The target is the halobacterial output domain-containing protein from Sphaerobacter, possibly a single domain of it: MGDRKEPIELPPAPVRHALAVAARAAGVDPEQVTLLGYEAVTWPDAALGAPEPGRLYAQVLTPGYRVHLRVDGRAMTYHTDQGQRVVPAR

The starting binder is an antibody Fv: VH: QVQLVQSGAEVKKPGASVKVSCKASGYNFDFSRTHWVRQAPGQGLEWMGWISDITGKTNYTQMFQGRVTMTRDTSISTAYMEVSRLRSDDTAVYYCARWPKESWVDNGEDVWGKGTTVTVSS VL: QSALTQPPSASGSPGQSVTISCTGTSSDIGGYDYVSWYQQHPGKAPKLMIYEVSKRASGVPDRFSGSKSGNTASLTVSGLQAEDEADYYCSSEGKNGRYVFGGGTKLTVL

Predicted complex (target, then binder):
């Protein structure tokens, strides 16, 4: 058994993007944002499971992620698609 | 939809202070950053600073260090910008804004208040 | 004033293309991909057209495009239309997290 170490897996790009958006919004360095976990989710529509009141969304299945992170001692949840969209979850 | 509603116009004398409010409609206020930008009559846009609505951390342009204070009250989804020791050349329209990648408006969308006119005259 | 230099004016005829430049330094435009372009009609708040150098904001037609080379960013408006007549501002975020706007360009549609 050698000294081989498994490479550190990077989270998916949309998850990394959510971390970057959170860091920028918080005014902190990216390393001050802690990824607590994430899961792949297929959202029922383009609202990514976080619809804004009074807004209409395309009714199309939207693959993405639910992202759990901590910044400044606060746990926060974000939802993503497979691209650039990042929305807060409540 | 997210909207930014600013307080009304202000008339001040030199040496006074002014505090402008910017209320966000929508429940994602404390997930974003609020920018403040001013525009003097006939002039261009001037970035004043930002406040994180998450942490309260601020970053001010060098010109306004010591004269500007940005705060927020998350319980009423409101950001504030205060300028002290006003001069006549502080006469401007003051905007609050949220920009992509720092806020929760749809990707590629910005939101601006309609502006608050501050007039400083003796 | 501003650290970003824009021409004070630009003009073109309907259907033509116009390019507006925005020159900064290696500390802002040259070093970071946080270049944005804003359109402002008289009496209105600015509206985002381009962010992150070349990404179009929501609802912005594809005749608006952005790019950069070295320390200079460019906004190109093709197929010029009367409603494109406005003031245009570039902006950039520098290494210290501070933003700066260009001085603005008045675009006239002849």

Residues are numbered sequentially along each chain, without an antibody numbering scheme. The site includes a helical stretch carrying target Arg24, Ala25 and Ala26, the following loop at Gly27 and Val28, and a neighboring surface formed by Asp72, Arg74, Met76, Tyr78 and Arg85 through Arg90. At the start, CDR-H2 lies against the helix end and loop, CDR-H1 covers Met76, Tyr78 and Pro88, and residues from both antibody chains surround Arg24.

All structures and effects described here come from computational prediction and assessment of the interface, and none is measured. Each step is compared with the baseline, the best design up to that point.

## Step 1: heavy-chain position 102

Heavy-chain Glu102→Asp leaves predicted binding essentially unchanged. The shorter CDR-H3 side chain keeps the salt bridge to target Arg24 but no longer packs against it, while heavy-chain Lys101 gains packing and a backbone hydrogen bond there. Either acid appears to fit, and the baseline keeps glutamate.

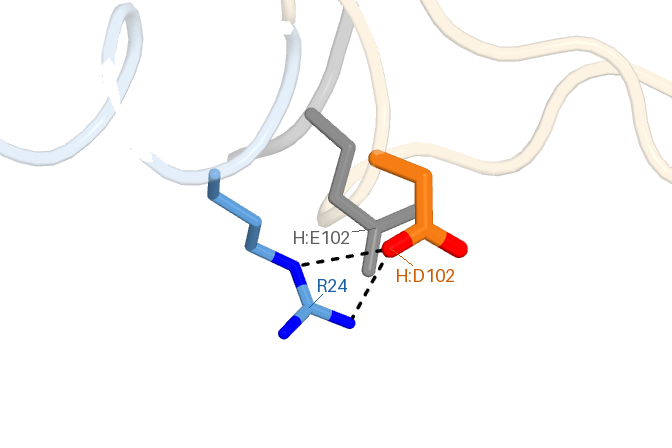
Heavy-chain Glu102→Asp beside target Arg24, with the old side chain in gray, the new one in orange and target residues in blue. Dashes in these pictures mark polar contacts in a single prediction; the text goes by what most predictions agree on, which may be fewer bonds.

## Step 2: heavy-chain positions 27, 28 and 31

Heavy-chain Tyr27→Gln/Asn28→Ser/Phe31→Ser is predicted to destabilize the complex severely, and no reliable pose emerges. In the baseline, Tyr27 hydrogen-bonds to the backbone of target Pro51 and rests on Pro53 and Arg90. Asn28 touches Pro88, and Phe31 covers Met76, Tyr78, Pro88 and Arg90. Smaller polar residues probably leave this largely nonpolar surface uncovered, though no single substitution can be blamed. The variant is dropped.

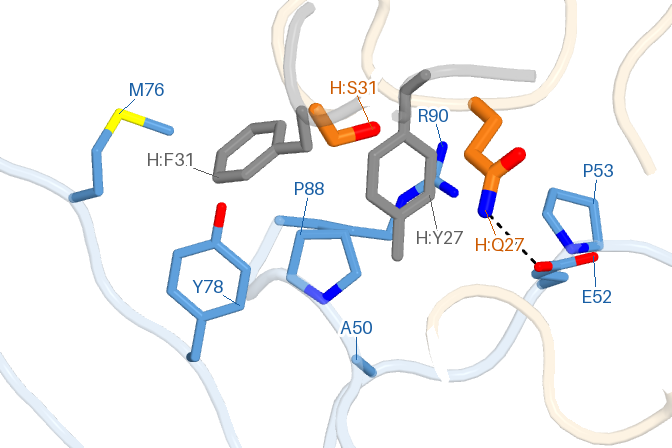
Heavy-chain Tyr27→Gln/Phe31→Ser with target Pro53, Met76, Tyr78, Pro88 and Arg90.

## Step 3: heavy-chain positions 52 and 54, light-chain position 34

With heavy-chain Ser52→Asp/Ile54→Glu and light-chain Tyr34→Thr, computed binding goes down sharply. Ser52 originally hydrogen-bonds to the backbone of target Ala25 and Ala26, Ile54 packs against those alanines and Met76, and Tyr34 leans on Arg24. The variant cannot be placed with confidence. Burying acids against a helix end and a methionine is plausibly costly, but the lost tyrosine may also contribute. The baseline stands.

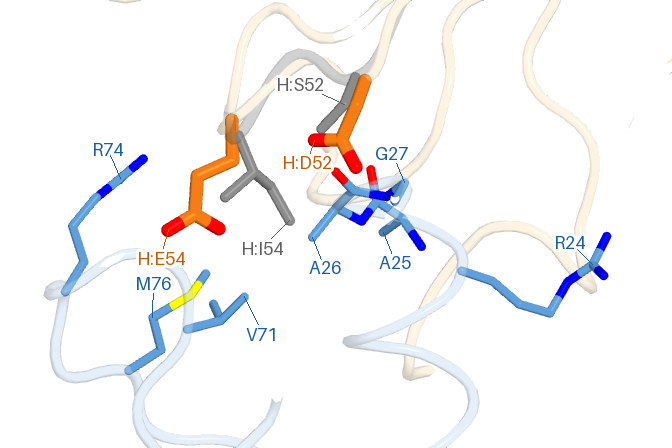
Heavy-chain Ser52→Asp/Ile54→Glu, laid onto the earlier pose, with target Ala25, Ala26, Arg74 and Met76.

## Step 4: heavy-chain positions 55 and 57, light-chain position 34

The predicted effect of heavy-chain Thr55→Asn/Lys57→Leu with light-chain Tyr34→Lys is strongly negative, and the pose becomes uncertain. Thr55 normally hydrogen-bonds to the backbone of target Ala26 and packs against Asp72, while Lys57 lies on Val28. The substitutions remove a positive charge from the acidic Asp72 region and add one near Arg24. Either could be unfavorable, and none of the changes is kept.

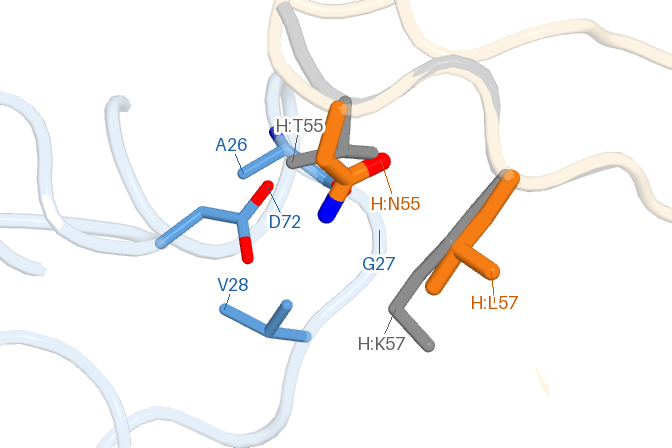
Heavy-chain Thr55→Asn/Lys57→Leu, laid onto the earlier pose, with target Ala26, Gly27, Val28 and Asp72.

## Step 5: heavy-chain positions 102 and 107, light-chain position 93

Combining heavy-chain Glu102→Phe/Asn107→Tyr with light-chain Glu93→Gln greatly reduces predicted binding. Both glutamates form salt bridges with target Arg24 in the baseline, and Asn107 packs on Arg85. No dependable pose is found for the variant. Lost charge pairing is one likely cause and crowding by the new rings is another, so the set is discarded without a clear culprit.

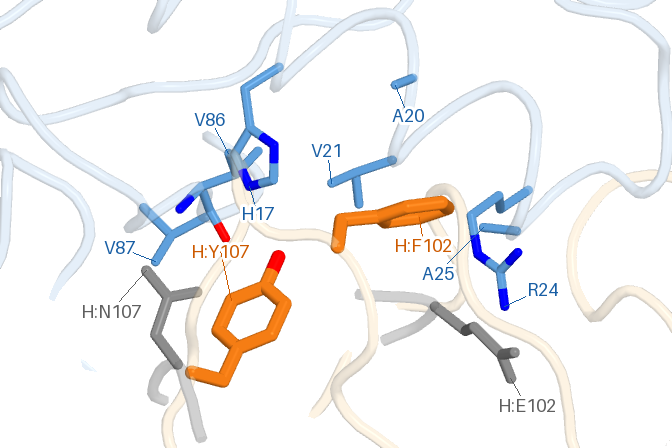
Heavy-chain Glu102→Phe/Asn107→Tyr, laid onto the earlier pose, with target His17, Val21, Arg24 and Val87.

## Step 6: light-chain position 93

On its own, light-chain Glu93→Tyr is predicted to destabilize the complex greatly. This CDR-L3 glutamate pairs with target Arg24, and a bulky neutral ring cannot supply the same charge. With no trustworthy pose, the effects of size and charge remain entangled. Glutamate stays.

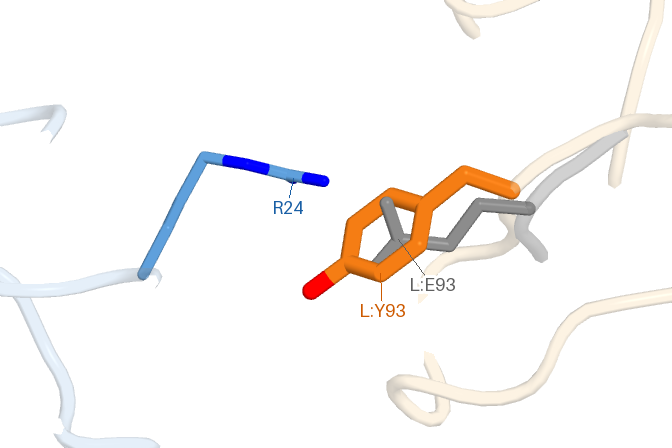
Light-chain Glu93→Tyr, laid onto the earlier pose, with target Arg24.

## Step 7: heavy-chain positions 28, 54 and 57

Heavy-chain Asn28→Arg/Ile54→Val/Lys57→Arg improves predicted binding. Arg28 keeps the contact with target Pro88 and extends to Arg90. Val54 preserves the packing on Ala25, Ala26 and Met76, although the backbone hydrogen bond to Arg74 disappears. Arg57 still lies on Val28 and adds a salt bridge to Asp72, which its long, broad-tipped side chain is well suited to reach. That pairing is an attractive explanation, but the gain belongs to the combination, which becomes the baseline.

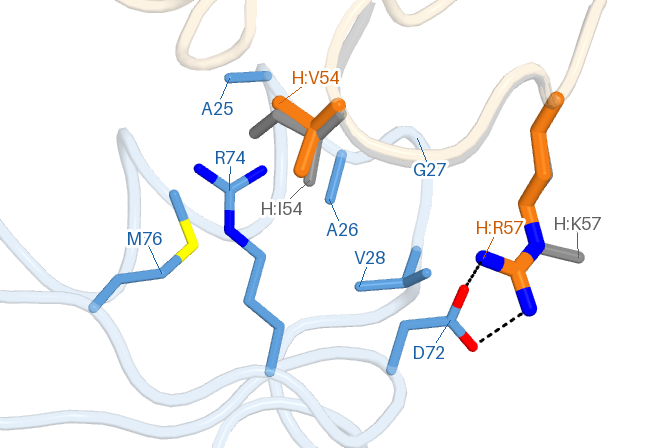
Heavy-chain Ile54→Val/Lys57→Arg with target Ala25, Ala26, Val28, Asp72 and Met76.

## Step 8: heavy-chain position 53

Computed binding goes up with heavy-chain Asp53→Asn. Neither side chain makes a persistent contact with the target, and the only addition is heavy-chain Arg33 packing against target Ala25. The contacts do not really explain the gain, though removing a charge may help CDR-H2 and its neighbors settle. Asn53 is carried forward.

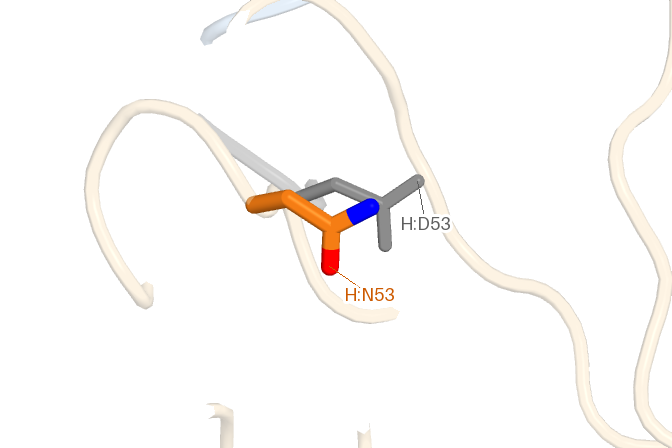
Heavy-chain Asp53→Asn, with no target residue near enough to be drawn.

## Step 9: heavy-chain position 33

Heavy-chain Arg33→Thr has a negative predicted effect. The CDR-H1 arginine packs on target Arg24 and Ala25 and hydrogen-bonds to the Arg24 backbone, at the price of bringing like charges together. Threonine removes that repulsion but makes only a hydrogen bond to the Ala25 backbone, and heavy-chain Arg28 loses touch with Arg90. Its branched, polar side chain may sit awkwardly against the helix. The baseline is retained.

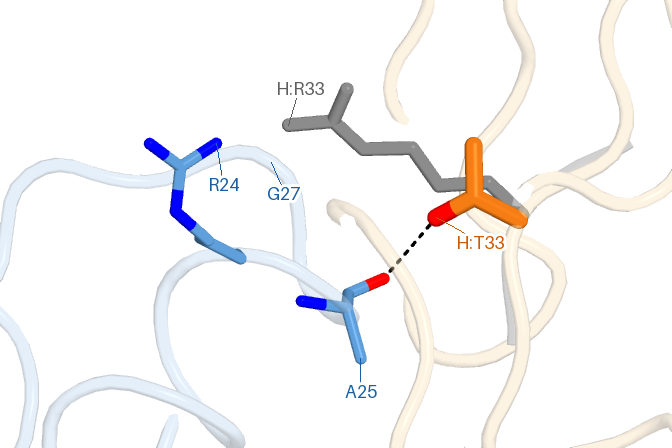
Heavy-chain Arg33→Thr with target Arg24, Ala25 and Gly27.

## Step 10: heavy-chain position 52

Predicted binding is drastically reduced by heavy-chain Ser52→Asn, with no convincing pose. Serine fits against target Ala26 and hydrogen-bonds to the backbone of both Ala25 and Ala26. Asparagine can also donate hydrogen bonds, so the likely problem is its extra size and different geometry. The aspartate variant in step 3 is consistent with this reading, and serine remains.

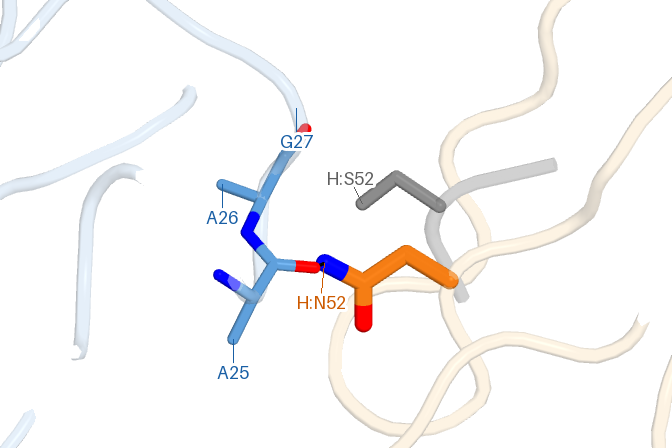
Heavy-chain Ser52→Asn with target Ala25, Ala26 and Gly27.

## Step 11: light-chain position 93

Light-chain Glu93→Val sends computed binding far down. The salt bridge to target Arg24 is gone, and valine finds no lasting contact in its place. Farther away, heavy-chain Arg28 and Phe31 both lose Arg90. Since a small neutral residue fares badly just as tyrosine does, the missing charge seems a better explanation than bulk. Glu93 is kept.

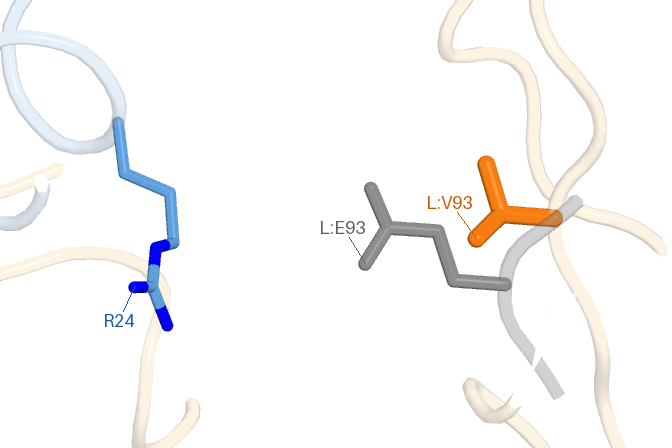
Light-chain Glu93→Val with target Arg24.

## Step 12: heavy-chain position 57

Heavy-chain Arg57→Tyr is predicted to destabilize the complex substantially. The binder adopts a different pose, in which tyrosine packs against target Asp29, Glu31 and Gln32 and hydrogen-bonds to Gln32. These contacts apparently cannot make up for the Val28 packing and Asp72 salt bridge, suggesting that arginine helps hold the original orientation. The substitution is rejected.

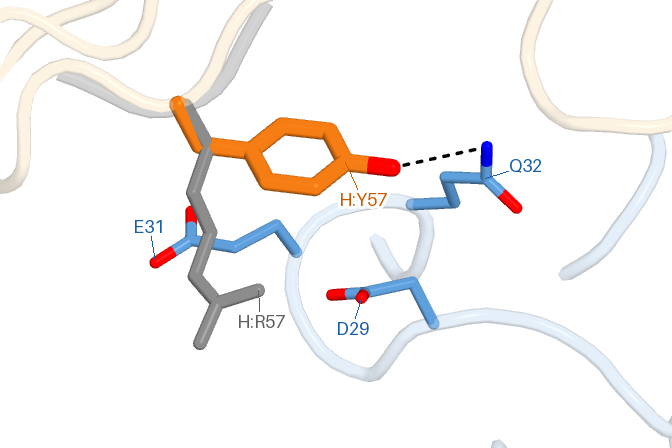
Heavy-chain Arg57→Tyr, with the old binder laid onto the new pose, beside target Asp29, Glu31 and Gln32.

## Step 13: heavy-chain position 101

The predicted effect of heavy-chain Lys101→Leu is neutral. In this baseline, lysine packs against target Arg24 despite their like charges. Leucine gives up both the packing and the repulsion, and makes a backbone hydrogen bond to Arg24, while heavy-chain Phe31 loses Arg90. The gains and losses may simply cancel, and lysine stays.

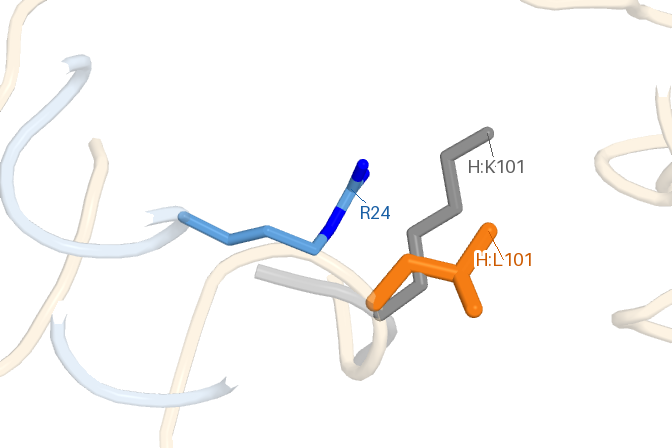
Heavy-chain Lys101→Leu with target Arg24.

## Step 14: heavy-chain position 31

With heavy-chain Phe31→Arg, predicted binding is much reduced. Arginine still reaches target Met76 and Pro88 but loses Tyr78 and Arg90. Heavy-chain Asp30 also loses its salt bridge to Arg74, and heavy-chain Arg28 comes away from Arg90. A flat, nonpolar ring probably suits this patch far better than a flexible positive side chain near the target's own arginines. Phe31 is retained.

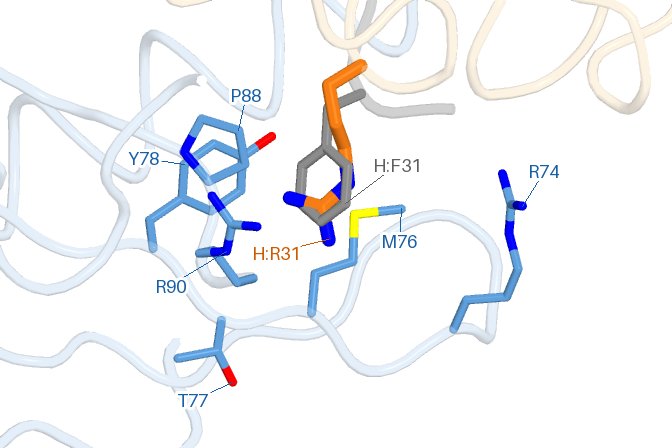
Heavy-chain Phe31→Arg with target Arg74, Met76, Tyr78, Pro88 and Arg90.

## Step 15: heavy-chain position 57

Heavy-chain Arg57→Leu has a large negative predicted effect. Leucine only grazes target Ala26, Gly27 and Val28, and cannot pair with Asp72. Heavy-chain Arg28 gains a hydrogen bond to the Ala89 backbone, but it and Phe31 lose Arg90. Together with the tyrosine result, this suggests that the position needs reach and positive charge. The baseline keeps arginine.

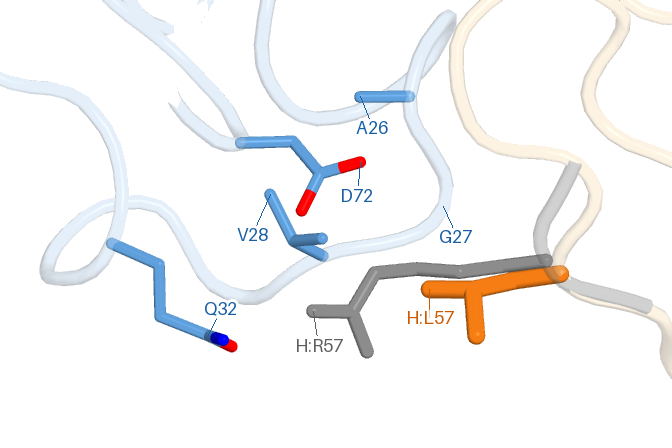
Heavy-chain Arg57→Leu with target Ala26, Gly27, Val28 and Asp72.

## Step 16: heavy-chain position 106

Predicted binding is about the same after heavy-chain Asp106→Glu. In the current baseline, this CDR-H3 aspartate only brushes target Gln84. The longer glutamate packs against Arg85 without forming a salt bridge, which seems to add little. The change is not adopted.

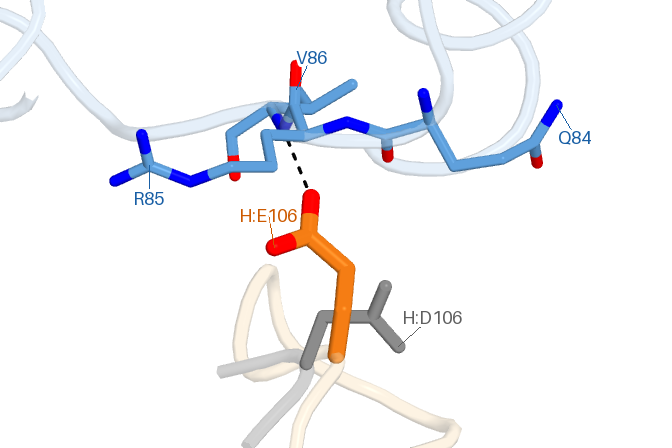
Heavy-chain Asp106→Glu with target Gln84, Arg85 and Val86.

## Step 17: heavy-chain position 28

Heavy-chain Arg28→Lys makes no appreciable difference to computed binding. Lysine preserves the packing on target Pro88 and loses the contact with Arg90, which therefore seems dispensable. Both side chains offer a long aliphatic stem to lay against proline. Arginine remains in the baseline.

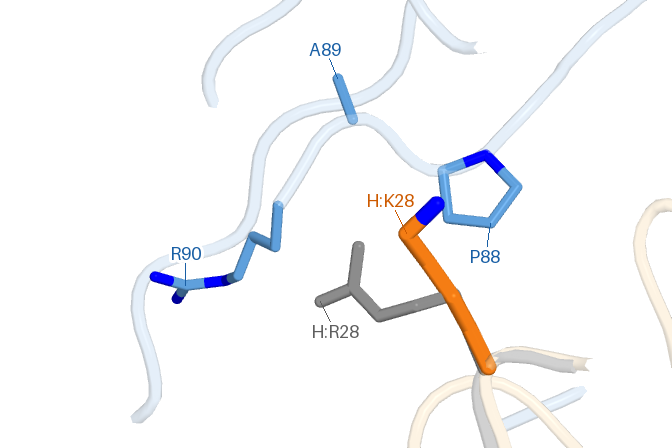
Heavy-chain Arg28→Lys with target Pro88, Ala89 and Arg90.

## Step 18: heavy-chain position 33

Heavy-chain Arg33→Ala is predicted to stabilize the complex. Alanine gives up the arginine's packing and hydrogen bond and makes only slight contact with target Ala25. Heavy-chain Arg28 gains a hydrogen bond to the Ala89 backbone, but it and Phe31 lose Arg90, and heavy-chain Glu102 loses its salt bridge to Arg24.

The benefit may come from relieving repulsion and crowding beside Arg24. Threonine also removes the charge yet lowers predicted binding, so very small size may matter as well. Ala33 joins the baseline.

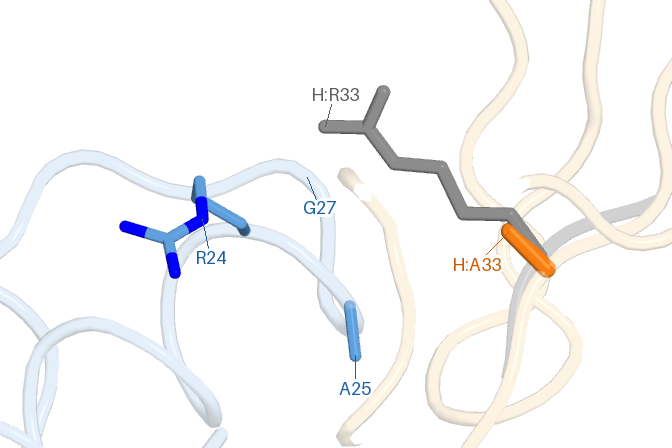
Heavy-chain Arg33→Ala with target Arg24, Ala25 and Gly27.

## What the target favors

The best design overall carries heavy-chain Asn28→Arg/Arg33→Ala/Asp53→Asn/Ile54→Val/Lys57→Arg. Its predicted binding is far better than that of the starting Fv, and its interface is modelled with confidence: VH: QVQLVQSGAEVKKPGASVKVSCKASGYRFDFSATHWVRQAPGQGLEWMGWISNVTGRTNYTQMFQGRVTMTRDTSISTAYMEVSRLRSDDTAVYYCARWPKESWVDNGEDVWGKGTTVTVSS VL: QSALTQPPSASGSPGQSVTISCTGTSSDIGGYDYVSWYQQHPGKAPKLMIYEVSKRASGVPDRFSGSKSGNTASLTVSGLQAEDEADYYCSSEGKNGRYVFGGGTKLTVL

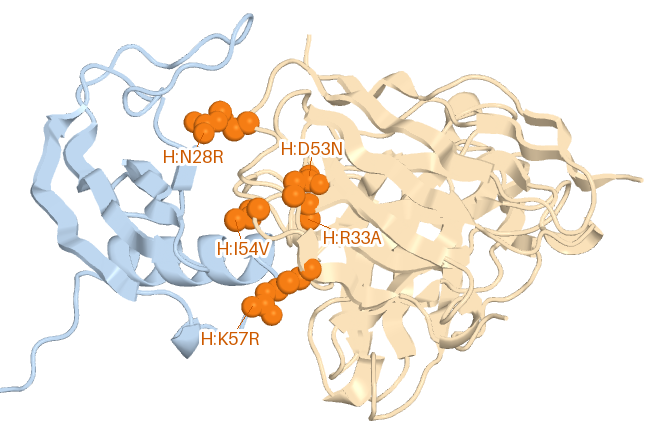
The whole final complex, with the target in pale blue, the binder in pale orange and side chains that differ from the start as orange spheres.

The predictions favor a close fit of CDR-H2 around the end of the target helix. Heavy-chain Ser52 and Thr55 supply small hydroxyl side chains for the exposed backbone, Val54 packs on Ala25, Ala26 and Met76, and Trp50 covers Gly27. Heavy-chain position 57 favors a long, positive residue, with arginine spanning Val28 and Asp72.

The patch formed by target Met76, Tyr78 and Pro88 favors an aromatic ring at heavy-chain position 31. Around it, heavy-chain Asp30 pairs with Arg74, Trp104 packs on Val87 and Pro88, and either arginine or lysine serves at position 28. Heavy-chain positions 101, 102 and 106 tolerate the single substitutions tried.

Near target Arg24, the predictions favor alanine at heavy-chain position 33 and glutamate at light-chain position 93. That glutamate shows no steady contact in the final model, and its replacements were tested only with Arg33 present, so its importance there is less certain. Neutral asparagine is preferred over aspartate at heavy-chain position 53, for reasons that remain unclear.

The changes to avoid, according to the predictions, are enlarging heavy-chain Ser52, placing charge at position 31, using threonine at position 33, putting leucine or tyrosine at position 57, and removing the acid at light-chain position 93.